Student: A tyrosine sits amid the helices of this site on a Clostridium nucleotide pyrophosphohydrolase, with charged residues nearby. How does the minibinder meet it?

The target sequence is: MNDYIETIKKSIELSDVLKDGINYVKETIIFREYGELDDLIGSLLDSVIYLKKALNPVFLEIKDSEYEKILKDFENSLSFLKDILDNGDMDEAVKFIEDNLFLKYKIWKKHLDNKLKKYTYC

The starting binder is: PTPEERAEAEQLERELQGIIDTNVAQLERMQAGETGGHSAARVRFAARVVQILRELLRAPVAAQQ

The two are predicted to dock like this:
């Protein structure tokens, strides 16, 4: 576990930043800044892909059977948002962010904190 | 590690570096104003993402390498 402490610390930091990213996607839609939207969504998806790959060995080591499903639910919500946006349904996208994406993010973030945050108190 | 495991790790590193490069390019465009005006908070968000991704790439899984 000591070999993963820096990865855990940085992953927790990135997970905090992703909340801001989701809010900026919502703001970008509301302010009709559609030219920036693909870049923001891409950054969110890339960050989740990175975290998935970075934390996979950590969750295998602590033998956490719930992580894969919780992460998959969050990934699916991001992909669904991208599908909604690709269809041009901007009002639906904002509602989906408020009703579903933040919920899945919060479940995932709480799981990360509950399992891993204790390693960041060094 | 096997040659297959080494090749997989190298491919993963290239993929993660690609993610970083994409986000650096986005940050540079924001700072240059190419995509329009951006709040200081949005620029800080993009910069923080780049910083953390770079740190994650360099974080040791060092006991495995």
């Amino acid at each position: 576990m000591n070999d993963y402490i820096e990865t855990i610390k940085k992953s927790i930091e990135l997970s905090d930043v992703l909340k801001d990213g989701i809010n900026y996607v919502k703001e970008t839609i509301i302010f009709r800044e559609y030219g920036e939207l693909d870049d923001l969504i891409g950054s969110l998806l890339d960050s989740v892909i990175y975290l998935k790959k970075a934390l996979n060995p950590v969750f295998l080591e602590i033998k956490d059977s719930e992580y894969e499903k919780i992460l998959k639910d969050f990934e699916n919500s991001l992909s669904f948002l991208k599908d909604i946006l690709d269809n041009g349904d901007m009002d639906e996208a904002v509602k989906f962010i408020e009703d579903n994406l933040f919920l899945k993010y919060k479940i995932w973030k709480k799981h990360l904190d509950n399992k891993l945050k204790k390693y960041t108190y060094c | 590690p096997t040659p297959e495991e080494r090749a997989e790790a190298e491919q993963l590193e290239r993929e993660l570096q690609g993610i970083i490069d994409t986000n650096v390019a986005q940050l540079e465009r924001m700072q240059a104003g190419e995509t329009g005006g951006h709040s200081a908070a949005r620029v800080r968000f993009a910069a923080r993402v780049v910083q953390i991704l770079r740190e994650l790439l360099r974080a040791p899984v060092a006991a495995q390498q």

Tutor: That is the target's Tyr50, and both binder helices reach it, the first through Leu16, Ile19 and Ile20, the second through Leu53, Leu56 and Leu57. Farther along, binder Phe45 lies against target Val17, Asp20, Gly21 and Tyr24. All the structures here are computer models, and every effect on binding is estimated from them, not measured.

Student: The starting binder is the current lead, then. What does Leu56Ser do?

Tutor: Predicted binding is far weaker. Leu56, on the second helix, rests against target Thr7, Lys10 and Tyr50. The candidate cannot be placed reliably, so its contacts are unknown, but a small polar serine probably leaves that space unfilled.

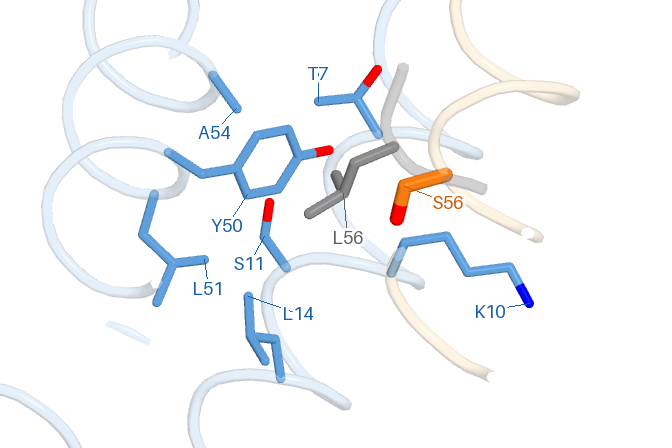
Leu56Ser near target Thr7, Lys10 and Tyr50, with the old side chain gray, the new one orange and target residues blue. Dashes in these pictures mark polar contacts in a single prediction; a bond that most other predictions lack is treated as absent in the text.

Student: How about Arg29Gly, on the first helix?

Tutor: It is predicted to be damaging. Arg29 forms a salt bridge with target Asp39, and the glycine candidate has no dependable binding arrangement. The charge is gone, but glycine also tends to loosen helices, so the bridge need not be the cause.

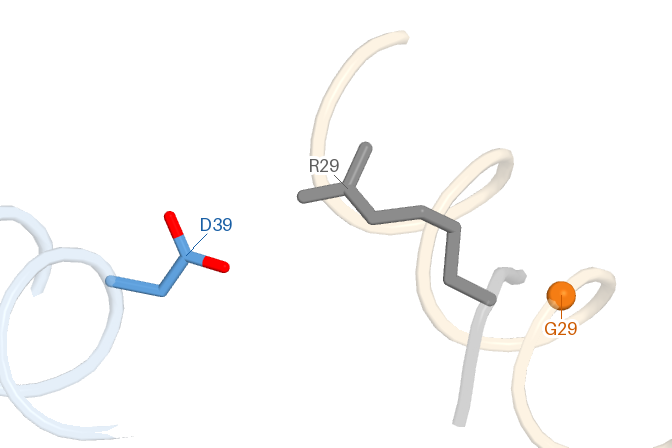
Arg29Gly beside target Asp39.

Student: And Glu15Asp?

Tutor: Predicted binding is weaker. Glu15, on the first helix, pairs with target Lys53. Aspartate keeps the charge but holds it closer to the backbone and suits helices less well. With no trustworthy model of this complex, the cause stays open.

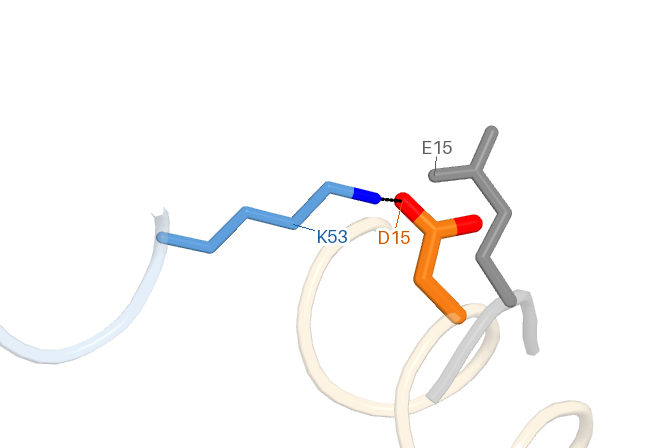
Glu15Asp beside target Lys53.

Student: What happens with Ile19Met?

Tutor: The mutation is predicted to be damaging. Ile19 lies against target Asp46 and Tyr50. Where the methionine would settle is uncertain, though a longer, flexible chain may be a poor substitute for isoleucine's compact shape.

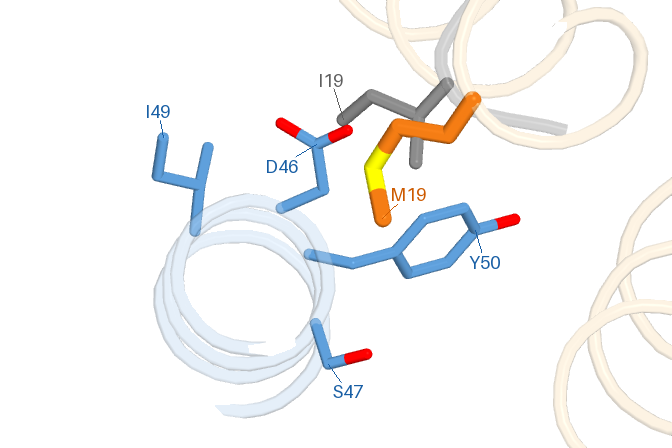
Ile19Met, laid onto the earlier design's pose, near target Asp46, Ser47, Ile49 and Tyr50.

Student: How does Ile52Thr fare?

Tutor: It weakens predicted binding. From the second helix, Ile52 touches target Lys10, Glu13 and Leu14. Threonine is also branched, but smaller and polar, and probably covers the leucine and the carbon stems of the charged residues less well. No reliable placement emerges to confirm that.

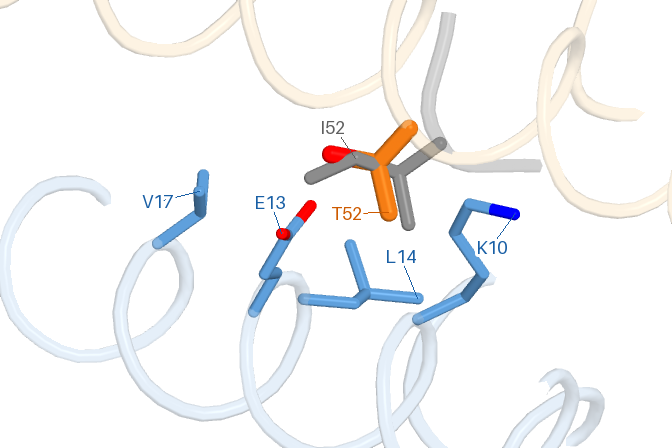
Ile52Thr among target Lys10, Glu13, Leu14 and Val17.

Student: What about the pair Leu56Glu/Ala59Ser?

Tutor: Together they are predicted to be severely damaging. In the current lead, Leu56 meets target Thr7, Lys10 and Tyr50, while Ala59 meets Glu6 and Thr7. The new contacts are unresolved, and neither mutation can be blamed alone, though the result fits the earlier hint that position 56 prefers a nonpolar side chain.

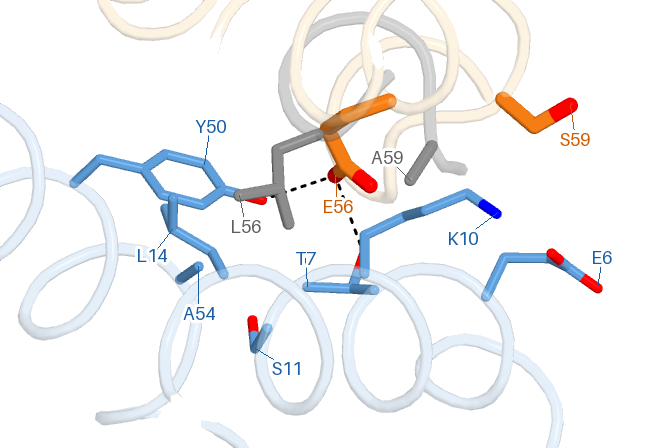
Leu56Glu/Ala59Ser near target Glu6, Thr7, Lys10 and Tyr50.

Student: What does Ile19Val give?

Tutor: Weaker predicted binding, with no convincing model of the complex. Valine keeps the branching but has one carbon fewer to lay against target Asp46 and Tyr50. Since methionine also loses ground, this position seems to depend on shape as well as greasiness.

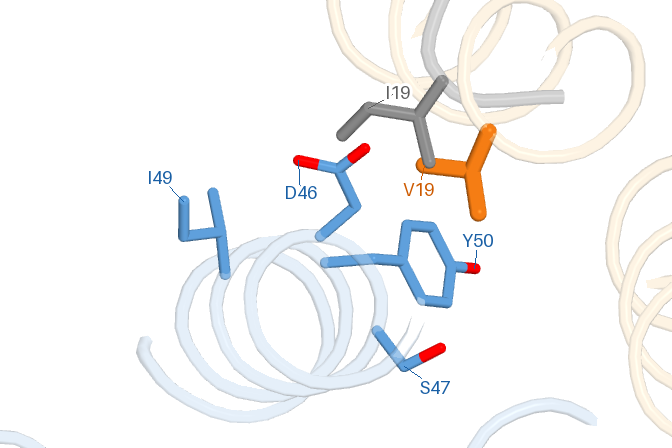
Ile19Val near target Asp46, Ser47, Ile49 and Tyr50.

Student: And Leu53Tyr, on the second helix?

Tutor: That is predicted to be damaging. Leu53 presses on target Tyr50 and shares a backbone hydrogen bond with it. A rigid ring with a hydroxyl may be hard to accommodate there, although the candidate's placement is too uncertain to show a clash.

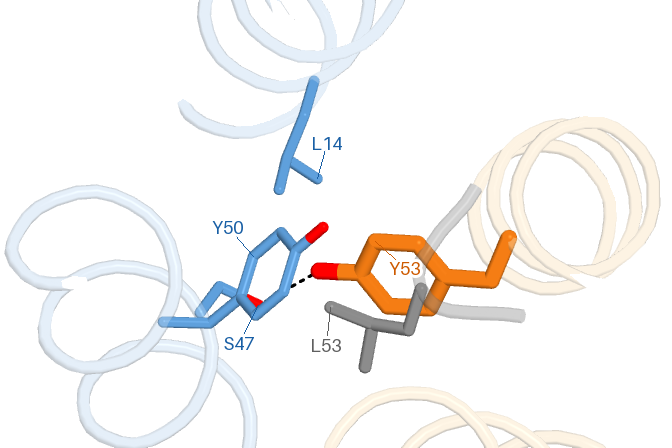
Leu53Tyr near target Leu14, Ser47 and Tyr50.

Student: How about Leu53Met?

Tutor: Predicted binding is far stronger, and this candidate becomes the current lead. Met53 keeps both interactions with target Tyr50 and also reaches Asp46 and Ser47, plausibly because an unbranched chain can bend where leucine and tyrosine cannot. Elsewhere, binder Ile19 gains contact with target Lys53 and binder Met30 with Asp39, while binder Asn23 loses its hydrogen bond to Ser43.

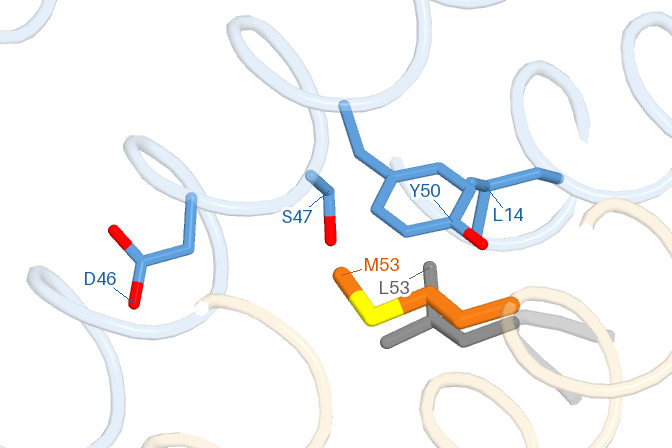
Leu53Met near target Leu14, Asp46, Ser47 and Tyr50.

Student: With Met53 in place, what does Pro60Val do?

Tutor: It is predicted to be highly advantageous, and it joins the current lead. Pro60, late in the second helix, touches target Glu6, whereas Val60 touches Ala54, a natural nonpolar partner. Valine also restores the backbone NH that proline lacks, which may steady the helix. Binder Asn23 regains its bond to target Ser43, so the benefit may be more than local.

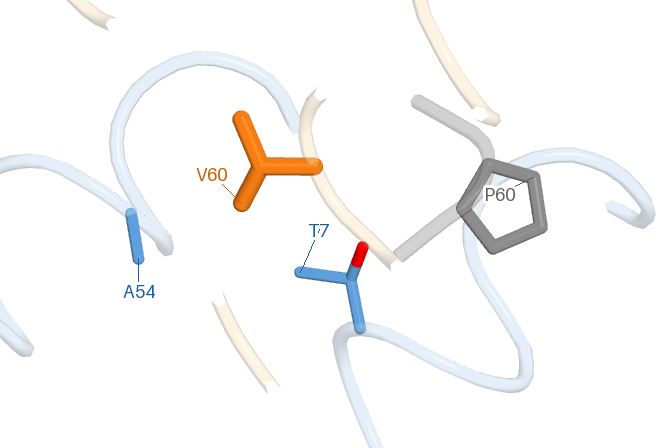
Pro60Val near target Thr7 and Ala54, with the old binder laid onto the new pose.

Student: What about Leu16Trp/Val60Phe?

Tutor: Predicted binding is far weaker, so Leu16 and Val60 stay. Trp16 keeps leucine's contacts with target Tyr50 and Lys53 and adds Ala54, but Phe60 gives up Ala54 and finds no stable partner. Binder Glu15 and Ile19 also stop packing against target Lys53. The two large rings may crowd this end of the site, though their effects cannot be separated.

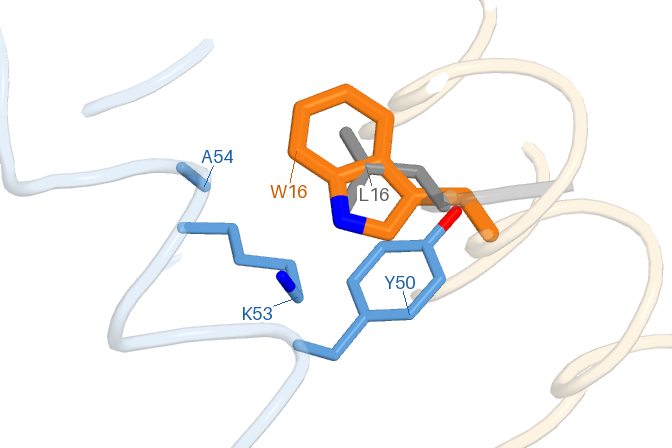
Leu16Trp near target Tyr50, Lys53 and Ala54.

Student: And His38Arg/Phe45Trp?

Tutor: This second-helix pair is predicted to be advantageous, and both mutations are carried forward. His38 has no lasting contact in the current lead, whereas Arg38 lies against target Glu27 and Phe31 and forms a salt bridge with Glu33. Trp45 keeps phenylalanine's packing with target Gly21, Tyr24 and Leu40, trades Asp20 for Ser43 and Leu44, and hydrogen bonds to the backbone of Val17. Tryptophan's ring NH allows that bond, and arginine suits an acidic patch, but neither mutation can take sole credit.

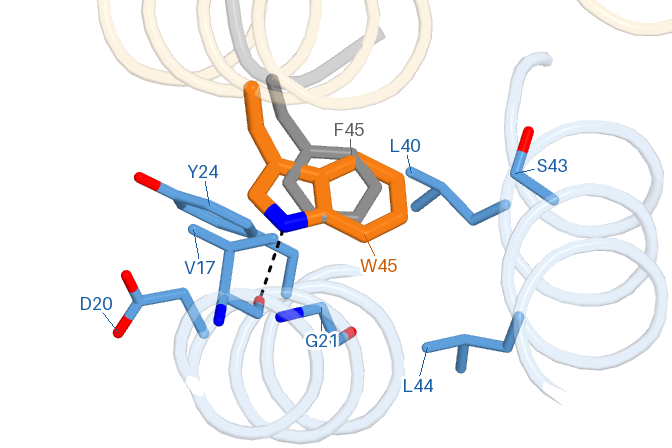
Phe45Trp among target Val17, Gly21, Tyr24, Leu40, Ser43 and Leu44.

Student: How does Arg48Val compare?

Tutor: It is predicted to be tolerated, with no gain, so the current lead stands. Arg48, on the second helix, forms a salt bridge with target Glu13, while valine only grazes Val17. The bridge apparently adds little, perhaps because water competes for both charges.

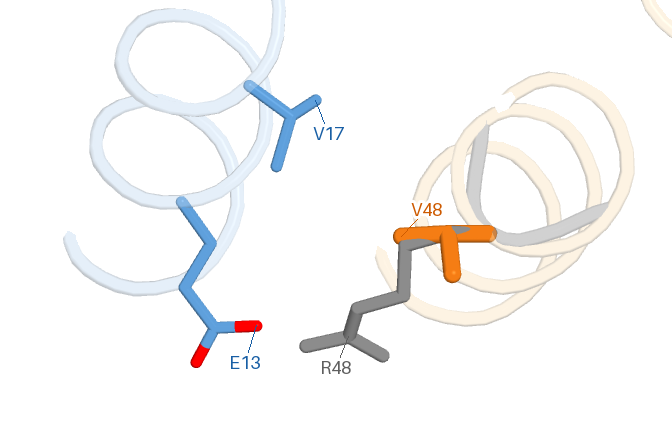
Arg48Val near target Glu13 and Val17.

Student: What does Glu15Asn do?

Tutor: Predicted binding is about the same, and Glu15 stays. Asparagine still rests against target Lys53 without the salt bridge, so the charge looks dispensable here. Aspartate's penalty comes in the starting binder, a different setting, and the contacts do not explain the contrast.

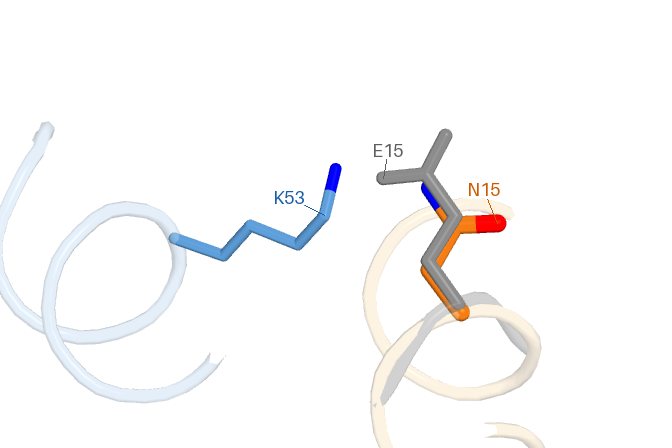
Glu15Asn beside target Lys53.

Student: And Arg29Asn?

Tutor: It is predicted to be tolerated, and is not adopted. The salt bridge to target Asp39 disappears with nothing steady in its place, and binder Gln26 loses its hydrogen bond to target Ser43. Glycine's penalty may therefore reflect helix flexibility, or a starting binder less able to spare a contact.

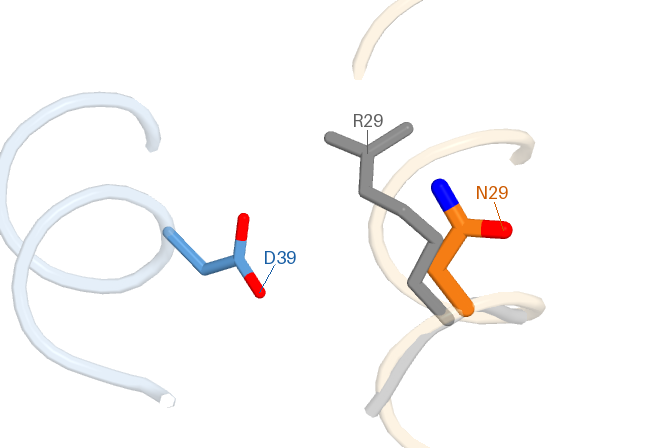
Arg29Asn beside target Asp39.

Student: What happens with Asn23His/Arg38Phe?

Tutor: Predicted binding is weaker. Asn23, on the first helix, hydrogen bonds to target Ser43 and Asp46, while histidine touches both but bonds only to Ser43. Phe38 leaves target Glu27, Phe31 and Glu33 and rests on Glu36, whose charge it cannot balance. Either loss of polar pairing could matter, and neither mutation is kept.

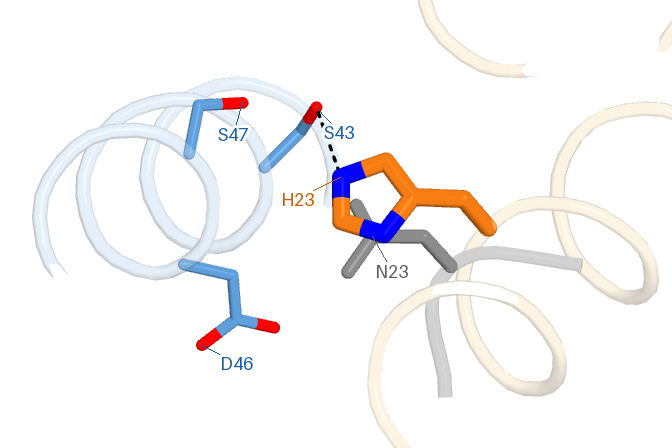
Asn23His near target Ser43, Asp46 and Ser47.

Student: How about Glu55Lys?

Tutor: It leaves predicted binding essentially unchanged, so Glu55 remains. On the second helix, this glutamate forms a salt bridge with target Lys10 but also sits near the negative Glu13. Lysine still touches Lys10, and losing an attraction along with a repulsion may roughly cancel out.

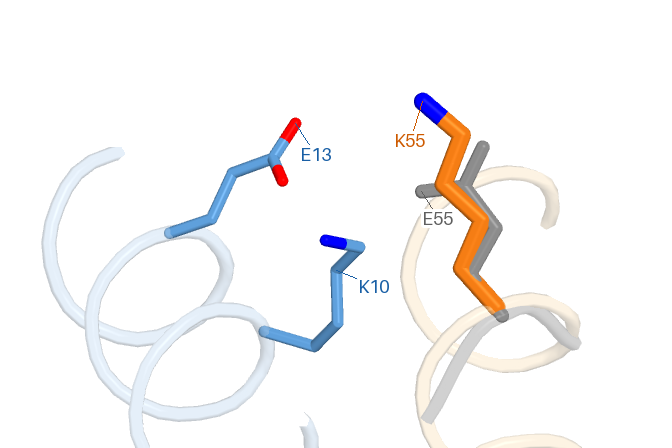
Glu55Lys near target Lys10 and Glu13.

Student: And Asn23Gln?

Tutor: It is predicted to be tolerated, without displacing the current lead. Glutamine preserves the hydrogen bonds to target Ser43 and Asp46, while its packing shifts from Asp46 to Ser43. The amide group seems to matter more than the length of the chain carrying it.

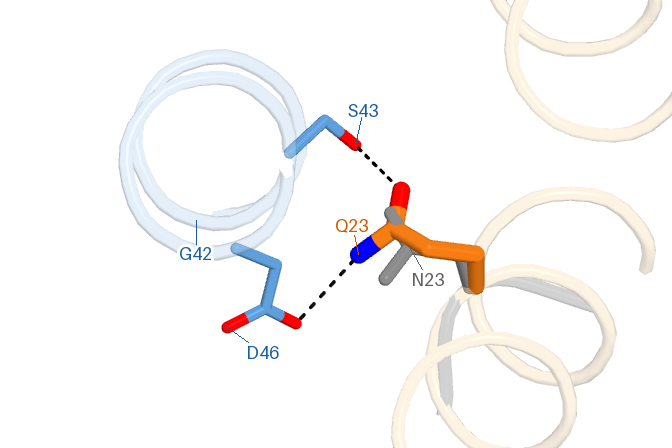
Asn23Gln near target Gly42, Ser43 and Asp46.

Student: Which candidate ranks highest overall?

Tutor: The one carrying His38Arg/Phe45Trp/Leu53Met/Pro60Val, whose predicted binding is far stronger than the starting binder's.

Its sequence is: PTPEERAEAEQLERELQGIIDTNVAQLERMQAGETGGRSAARVRWAARVVQIMRELLRAVVAAQQ

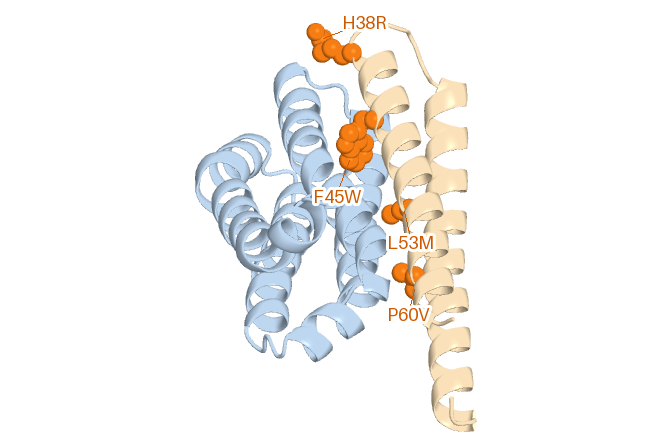
The whole final complex, with the target pale blue, the binder pale orange and side chains that differ from the start as orange spheres.

Student: So what does this target want from a binder?

Tutor: The predictions favor closely fitted nonpolar side chains around target Tyr50 and the neighboring helix. On the binder, that means isoleucine at 19 and 52, leucine at 56, flexible methionine at 53, and valine over proline at 60. Toward the other end, they favor tryptophan at 45 together with arginine at 38, the first spanning two target helices and the second meeting an acidic patch. At 23, either amide can link target Ser43 and Asp46.

The salt bridges from binder positions 15, 29, 48 and 55 each appear dispensable in the best candidate, although aspartate at 15 and glycine at 29 are disfavored in the starting one. The predictions also argue against polar replacements at 52 and 56, methionine or valine at 19, tyrosine at 53, histidine at 23 combined with phenylalanine at 38, and large rings at 16 and 60 together.